Biochemist: The target is a C-type lysozyme inhibitor domain-containing protein from an unclassified Pseudomonas.

Target sequence: MRNITLLLLSGLLLTACSSQPEPAITDGWTRWVCETQVEVLWRYTDSRQEAVDLRLGGDDIVHRLRMQKSASGALYSDPLLAFHTNGKEAVIYRPSNDQVIGRFCKAP

Starting minibinder: QPSAKEEFEEILEEIYEELEEEGVDEEELERYKLVGWLFSMFEFSEDSDIPIEKRFEYFLEYQSDRFAERTKRLKELYEKKLKERNQ

Computed backbone of the complex, before any changes:
């Protein structure tokens, strides 16, 4: 096996390329927790605060919720989810049937 | 010593039990819970002396009409509970 050194060098180069970097931390996400420990990751989409991105329970699905008319607080919704907040606390529910997904959602 | 918000929320839990006993199904009960939790979040967000009857009036005025019927029913049940506690 006169070329074992060449094979080892080639193998080292290949394995170095396969190193898994740490997952990138998502900048700008606010982490809230609801009663029953549902985790919520959310962020404003711009400085005007006219929409939020929201993720539930470690799900990879990002919901873009737009601000709606609300006399109290800020209501962000799409047809499937409402994120209704007073700035410190929120309730998350389905607008179609008012099913509550999370209550007392706030910073831990 | 529980806050006014915490006391309100305790009475809400009793009301949800009574609604269930009256035969309100789980889906409708969830709609009452949404109204109650939104009320608790918005009408007790600040330390104030606002009477509970006025808090219900503000909630009805400021929130979507979709909540109006359950808010009125919740108010009736809440006032009943207060009377029971004062006896």
């Amino acid at each position: 096996m006169r070329n074992i050194t060449l094979l080892l060098l080639s193998g080292l180069l290949l394995t170095a390329c396969s190193s898994q970097p740490e997952p990138a931390i998502t900048d700008g996400w606010t982490r809230w927790v609801c009663e029953t420990q549902v985790e919520v990751l959310w962020r404003y989409t711009d400085s005007r605060q006219e929409a939020v991105d929201l993720r539930l329970g470690g799900d990879d699905i990002v919901h873009r919720l737009r601000m709606q008319k609300s006399a109290s607080g800020a209501l962000y919704s799409d047809p499937l989810l409402a994120f209704h907040t007073n700035g410190k606390e929120a309730v998350i529910y389905r607008p179609s049937n008012d099913q509550v997904i999370g209550r007392f959602c706030k910073a831990p | 010593q529980p806050s006014a918000k915490e006391e309100f929320e305790e009475i809400l839990e009793e009301i949800y039990e009574e609604l269930e006993e009256e035969g309100v199904d789980e889906e409708e009960l969830e709609r009452y819970k949404l109204v109650g939790w939104l009320f608790s979040m918005f009408e007790f967000s600040e330390d104030s002396d606002i009477p509970i009857e006025k808090r219900f009036e503000y909630f009805l005025e400021y929130q979507s009409d979709r909540f109006a019927e359950r808010t009125k029913r919740l108010k009736e049940l809440y006032e009943k509970k207060l009377k029971e506690r004062n006896q």

Structural biologist: Every structure and effect here is computed rather than measured, with each outcome reflecting how a prediction rates the interface.

Biochemist: For round one, is a binder with E13L and F67W worth synthesizing for tighter binding?

Structural biologist: No, it is predicted to bind far worse. Glu13, in the binder's first helix, forms a salt bridge with target Arg103 that leucine cannot make. The binder's loop residue Phe67 only grazes target Tyr93 and Asp98. The variant has no reliable placement, so either change could be responsible.

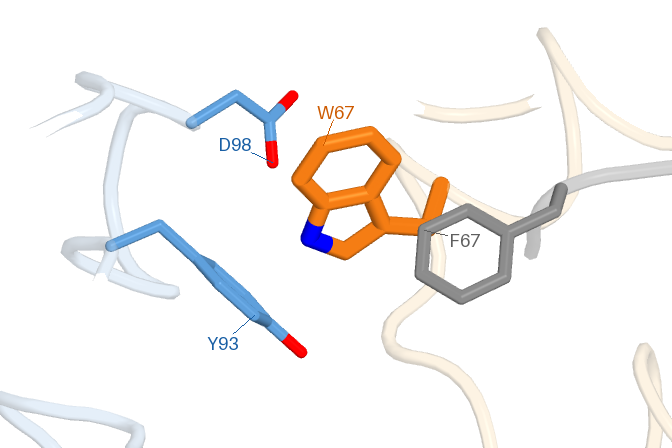
F67W beside target Tyr93 and Asp98, with the old side chain gray, the new one orange and target residues blue. Only one of the repeated predictions is pictured each time, with dashes for its possible hydrogen bonds; only those that persist from model to model count as bonds in the text.

Biochemist: Suppose we swap in L38V and R66I. Is that an upgrade?

Structural biologist: No, a predicted downgrade, with the pose left uncertain. Binder Leu38, in the second helix, rests against target His84 and Val91, which valine may struggle to reach. Binder Arg66 pairs with target Asp98 and hydrogen-bonds to the backbone of target Pro95. Isoleucine can do neither.

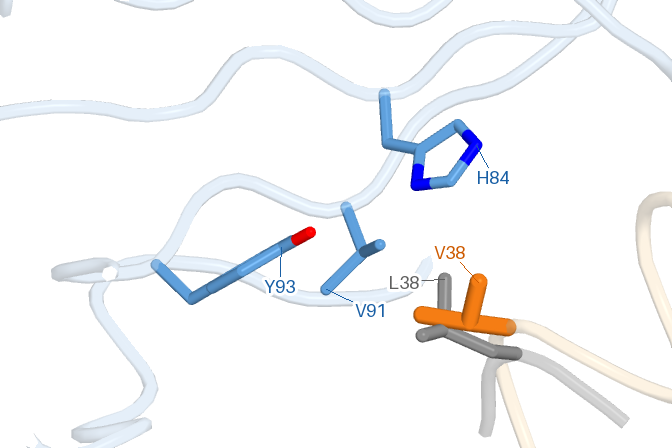
L38V with target His84, Val91 and Tyr93.

Biochemist: Do L34Y and F42A together raise, lower or preserve binding?

Structural biologist: They lower predicted binding sharply, and no convincing complex emerges. Both sit in the binder's second helix, Leu34 against target Tyr93, Asp98 and Val100, and Phe42 against target Ser72, Gly73 and His84 through Asn86. Tyrosine may crowd its site, while alanine removes a ring. This round cannot separate the effects.

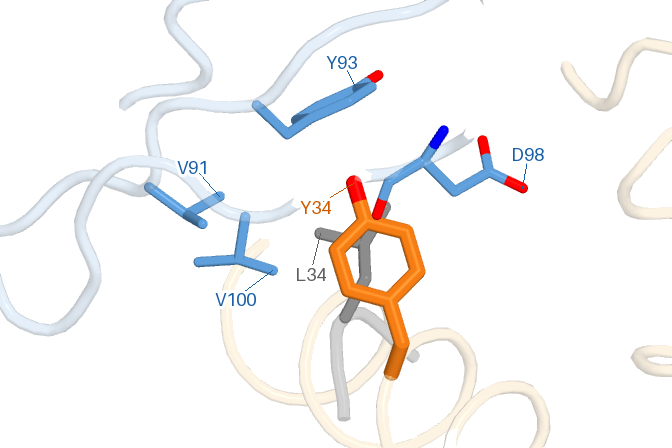
L34Y with target Val91, Tyr93, Asp98 and Val100.

Biochemist: What does M41S do to complex formation?

Structural biologist: It is predicted to disfavor it. Binder Met41 lies across target Thr85, Asn86, Glu89, Ala90 and Val91, with a backbone hydrogen bond to Asn86. Serine keeps the backbone, yet the pose becomes unreliable, so I infer that the long nonpolar side chain matters.

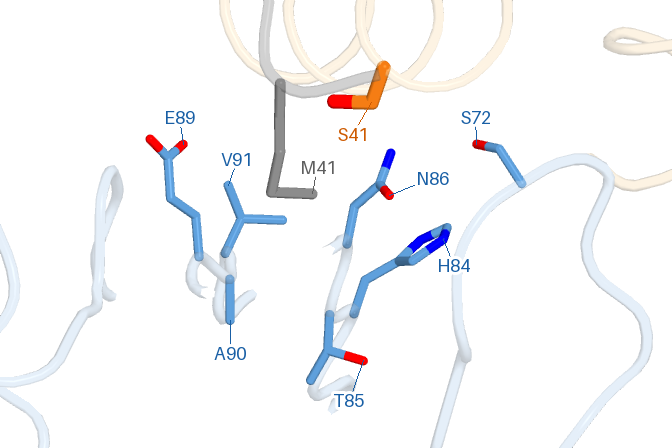
M41S with target residues including Asn86, Glu89, Ala90 and Val91.

Biochemist: Would F42E with R66M leave the binder better off or worse?

Structural biologist: Worse, by prediction, and without a trustworthy pose. Glutamate puts a charge where binder Phe42 packs near target Ser72 and His84, and methionine gives up binder Arg66's salt bridge to target Asp98. Either could be costly.

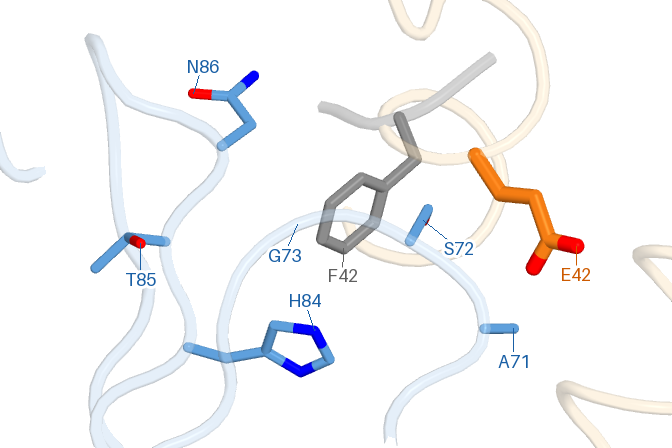
F42E with target residues including Ser72, His84 and Asn86.

Biochemist: Is the E9A and F42R variant worth making?

Structural biologist: No, expected binding is far worse. Alanine shortens binder Glu9, which leans on target Phe104, and arginine brings the opposite charge from last round to binder position 42. That site may dislike charge of either sign, though both tests include another change and neither yields a dependable pose.

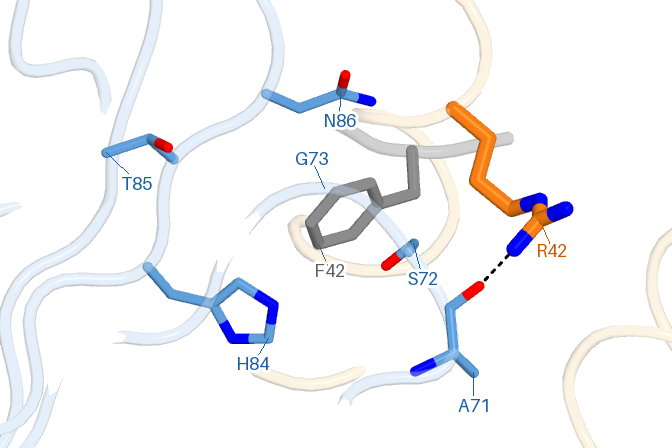
F42R with target residues including Ser72, His84 and Asn86.

Biochemist: Would W37T plus Q63Y be an upgrade?

Structural biologist: Yes, a predicted upgrade, and it becomes the incumbent. In the binder's second helix, Trp37 packs against target Val100 and Arg103, whereas threonine meets Val91, Arg103 and Phe104. In its third helix, Tyr63 trades glutamine's hydrogen bond with target Ser72 for a light touch on His84. Binder Leu34 also reaches target Val91, while binder Phe42 loses some packing. A smaller residue at 37 may let the helix settle differently, but the credit belongs to the pair.

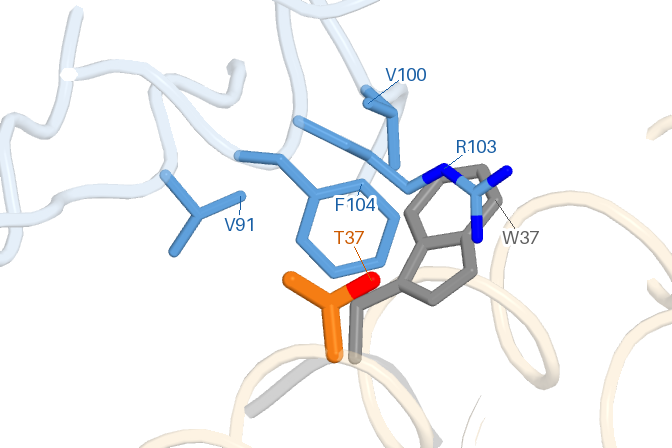
W37T with target Val91, Val100, Arg103 and Phe104.

Biochemist: On that incumbent, do R31H and M41H raise, lower or preserve binding?

Structural biologist: They lower it greatly in the prediction, leaving no clear placement. Binder Arg31 lies against target Asp98, and histidine is shorter and mostly neutral. At binder position 41, a rigid polar ring may fit poorly where flexible methionine covers target Ala90 and Val91. That agrees with M41S, although R31H may contribute.

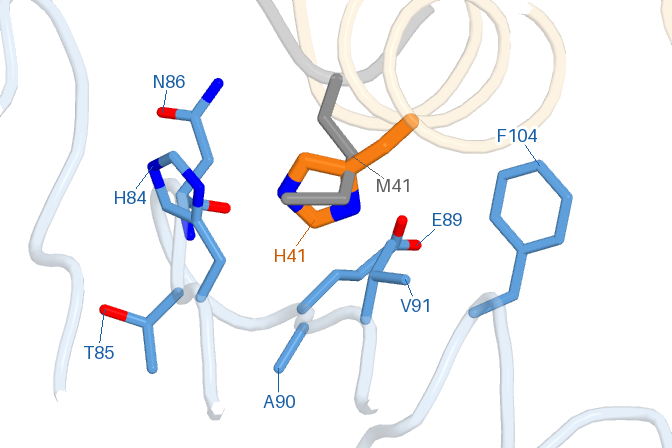
M41H with target residues including Asn86, Ala90 and Val91.

Biochemist: How does L34Q affect complex formation?

Structural biologist: It is predicted to be strongly disfavored, with no credible pose. Binder Leu34 nestles among target Val91, Tyr93, Asp98 and Val100. Glutamine is roughly similar in size but polar, so this lone change suggests that the largely hydrophobic patch needs a nonpolar partner.

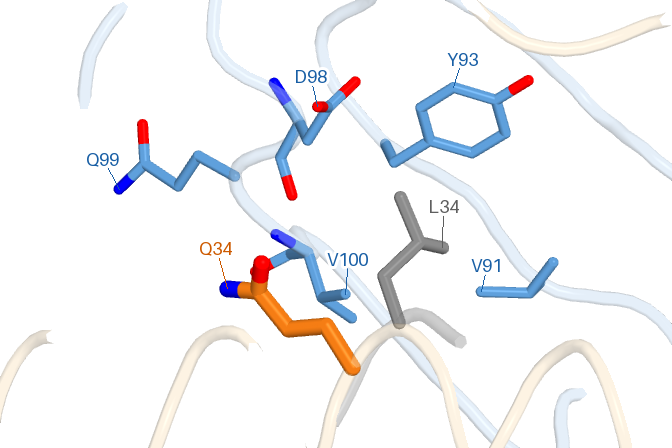
L34Q with target residues including Val91, Tyr93 and Val100.

Biochemist: And E13A with L34A, better or worse?

Structural biologist: Far worse, as modelled, and the pose is again uncertain. Binder Glu13 gives up its salt bridge with target Arg103, though also an unfavorable closeness to target Glu35. Alanine at binder position 34 is nonpolar but probably too small to fill leucine's place. The two effects are entangled.

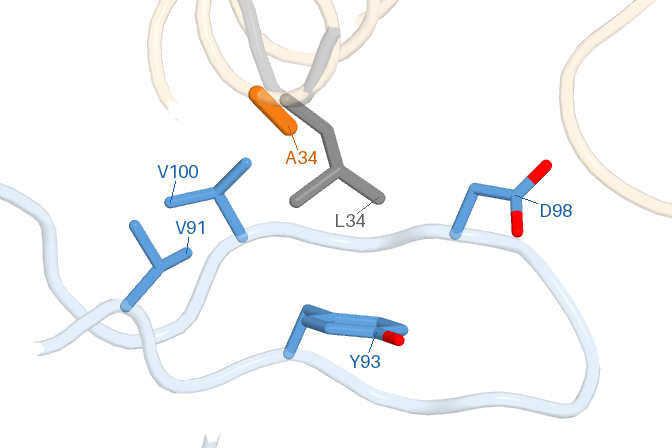
L34A with target Val91, Tyr93, Asp98 and Val100.

Biochemist: Is E30N worth synthesizing?

Structural biologist: Likely yes. Predicted binding improves, making this the incumbent. Glu30, in the binder's second helix, hydrogen-bonds to the backbone of target Val100, while asparagine only skims Asp98, Gln99 and Val100. Binder Met41 regains contact with target Thr85. The contacts don't readily explain the gain, but removing a negative charge near target Asp98 may help.

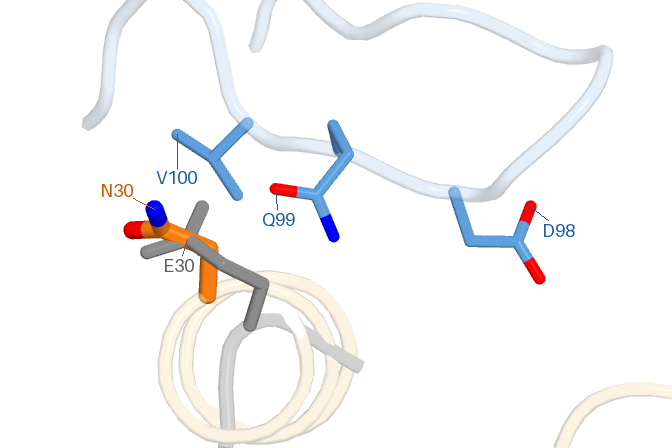
E30N with target Asp98, Gln99 and Val100.

Biochemist: Suppose K5R and Y16F go in. An upgrade?

Structural biologist: Yes, a predicted upgrade, and both carry forward. In the binder's first helix, Arg5 keeps lysine's salt bridge with target Glu89 and adds packing on Phe104, as suits its flat guanidinium group. Binder Phe16 loses tyrosine's faint contact with target Arg103. Binder Glu9 replaces Glu13 as that arginine's partner, and binder Arg31 gains a salt bridge to target Asp98 while losing a hydrogen bond to Asn97's backbone. Neither change is isolated.

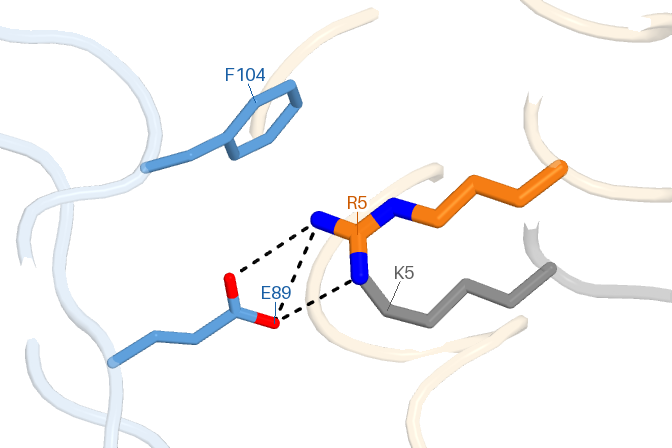
K5R with target Glu89 and Phe104.

Biochemist: Does F42A by itself raise, lower or preserve binding?

Structural biologist: It roughly preserves predicted binding, so the incumbent stays. Alanine hardly reaches target Ser72 and Asn86 and loses His84. Binder Met41 drops its backbone hydrogen bond but picks up target Phe104, and binder Leu38 packs against target His84, perhaps compensating. The ring seems dispensable here, which casts suspicion on L34Y in round three, although the background differs.

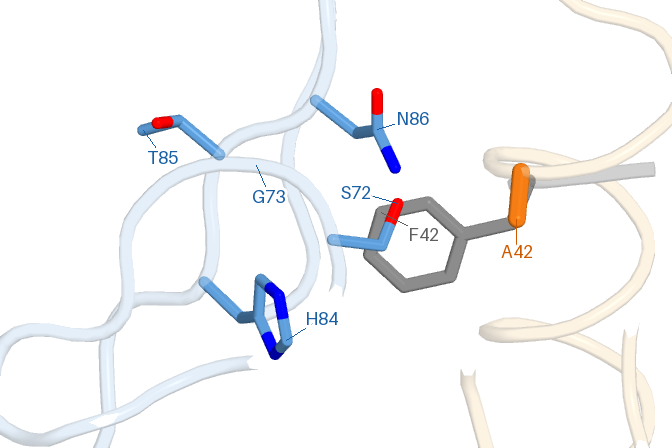
F42A with target residues including Ser72, His84 and Asn86.

Biochemist: What do E9D and L38F do to complex formation?

Structural biologist: They are predicted to disfavor it. At binder position 9, the shorter aspartate loses the salt bridge to target Arg103, which binder Glu13 takes back, and only brushes target Phe104. Binder Phe38 packs against target His84, Val91 and Tyr93 more fully than leucine, but binder Met41 loses its packing on target Asn86. Added packing at one site does not guarantee a better design.

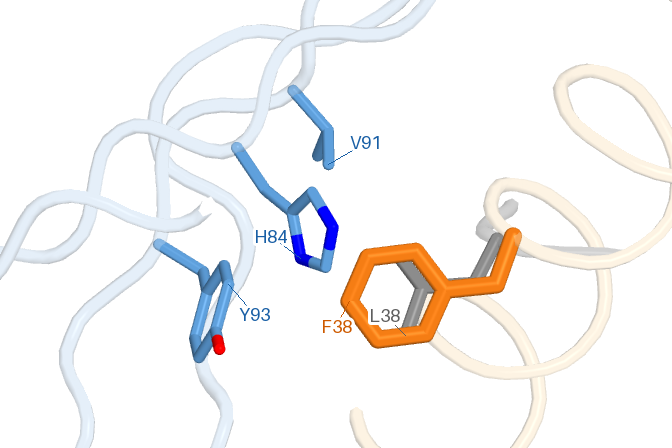
L38F with target His84, Val91 and Tyr93.

Biochemist: Would R5S strengthen or weaken the binder's hold on the target?

Structural biologist: Weaken it, the prediction says. Binder Ser5 keeps neither the salt bridge to target Glu89 nor the packing on Phe104, and binder Thr37 also loses that phenylalanine. Small gains elsewhere apparently don't compensate. I infer that position 5 needs reach and positive charge, which lysine and arginine both supply.

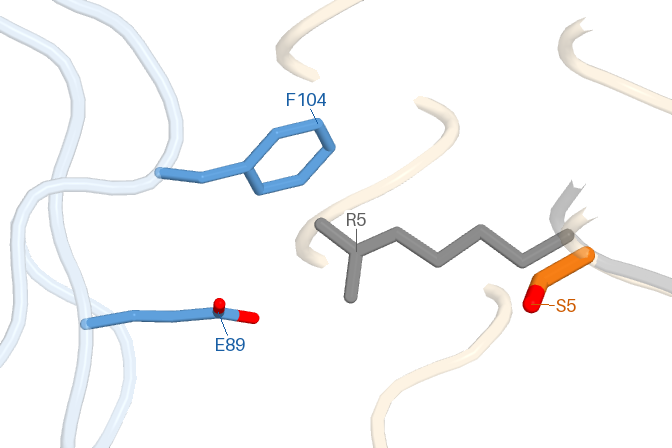
R5S with target Glu89 and Phe104.

Biochemist: Is N30I with F42L worth making?

Structural biologist: Likely yes. It is predicted to bind better and becomes the incumbent. Binder Ile30 packs on target Gln99 as asparagine does, and binder Leu42 keeps phenylalanine's partners, target Ser72, His84 and Asn86. The gains lie between them: binder Leu38 now packs against target Val91 and Tyr93, and binder Met41 against target His84. The pair may seat the second helix more snugly.

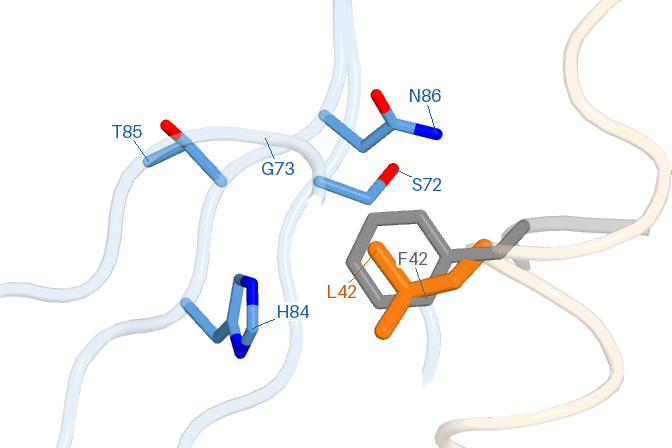
F42L with target residues including Ser72, His84 and Asn86.

Biochemist: Would P2K and S45N be an upgrade?

Structural biologist: No, more of a wash in the prediction, so neither is kept. Binder position 2 has no lasting target contact with either residue. In a binder loop, Asn45 replaces serine's hydrogen bond to target Asn86 with packing, and binder Arg31 gains a hydrogen bond to the backbone of target Ser96. These may balance out.

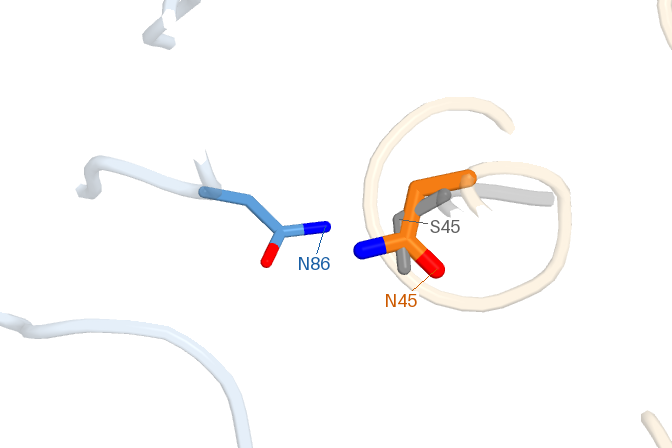
S45N with target Asn86.

Biochemist: Does D49E raise, lower or preserve binding?

Structural biologist: It is predicted to preserve it, and the incumbent stands. This binder loop position makes no persistent target contact with either acid, so a little extra length probably has nothing to act on.

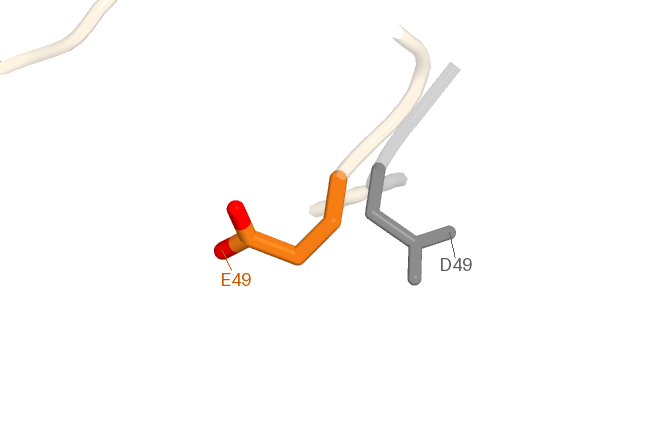
D49E, with no target residue close enough to be drawn.

Biochemist: How do I30F and L34V affect complex formation?

Structural biologist: It is predicted to be heavily disfavored, with no reliable pose. Phenylalanine adds bulk where binder Ile30 meets target Gln99. Valine, shorter than binder Leu34 and less suited to a helix, may fall short of target Tyr93 and Val100. That fits the other replacements at 34, though I30F could share the blame.

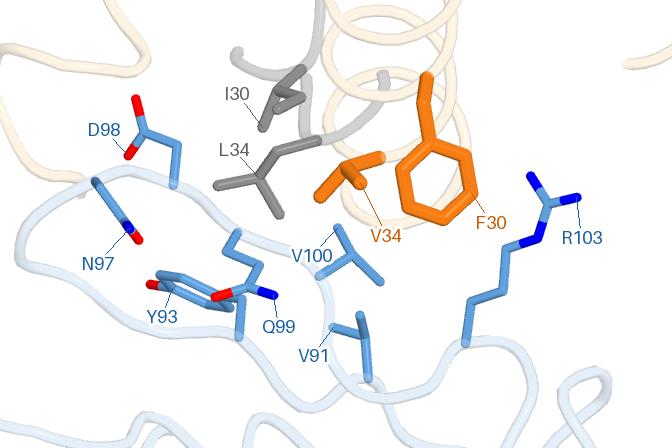
L34V and I30F with target residues including Tyr93, Asp98, Gln99 and Val100.

Biochemist: Which design comes out best overall?

Structural biologist: The round sixteen incumbent, carrying K5R, Y16F, E30I, W37T, F42L and Q63Y relative to the start. Its predicted binding is far better, and its interface is modelled with confidence.

Final sequence: QPSAREEFEEILEEIFEELEEEGVDEEELIRYKLVGTLFSMLEFSEDSDIPIEKRFEYFLEYYSDRFAERTKRLKELYEKKLKERNQ

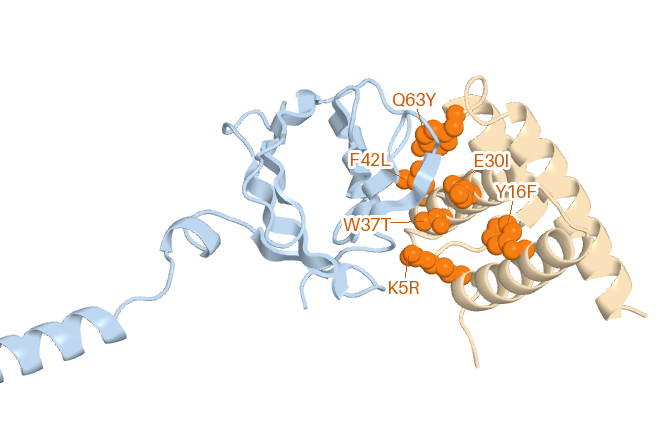
The whole final complex, with the target pale blue, the binder pale orange and side chains that differ from the start as orange spheres.

Biochemist: So what does this target want from a binder?

Structural biologist: The predictions favor a helix laying nonpolar side chains across the target's strands: Leu34 on target Tyr93 and Val100, Leu38 on His84, Val91 and Tyr93, and Met41 across His84, Asn86, Ala90 and Val91. Alongside, the best design has uncharged Ile30, compact Thr37, Leu42 and Tyr63, each of which arrives with a partner change.

Around that core, they favor a long positive side chain at binder position 5 for target Glu89. Binder Arg31 and Arg66 pair with target Asp98, and binder Glu9 rests on target Phe104, though none is tested alone.

The clearest changes to avoid are polar replacements for binder Leu34 or Met41 and a short, uncharged residue at 5. Resizing 34 or 38, removing Arg66 and putting charge at 42 also look unfavorable, on evidence from paired changes only.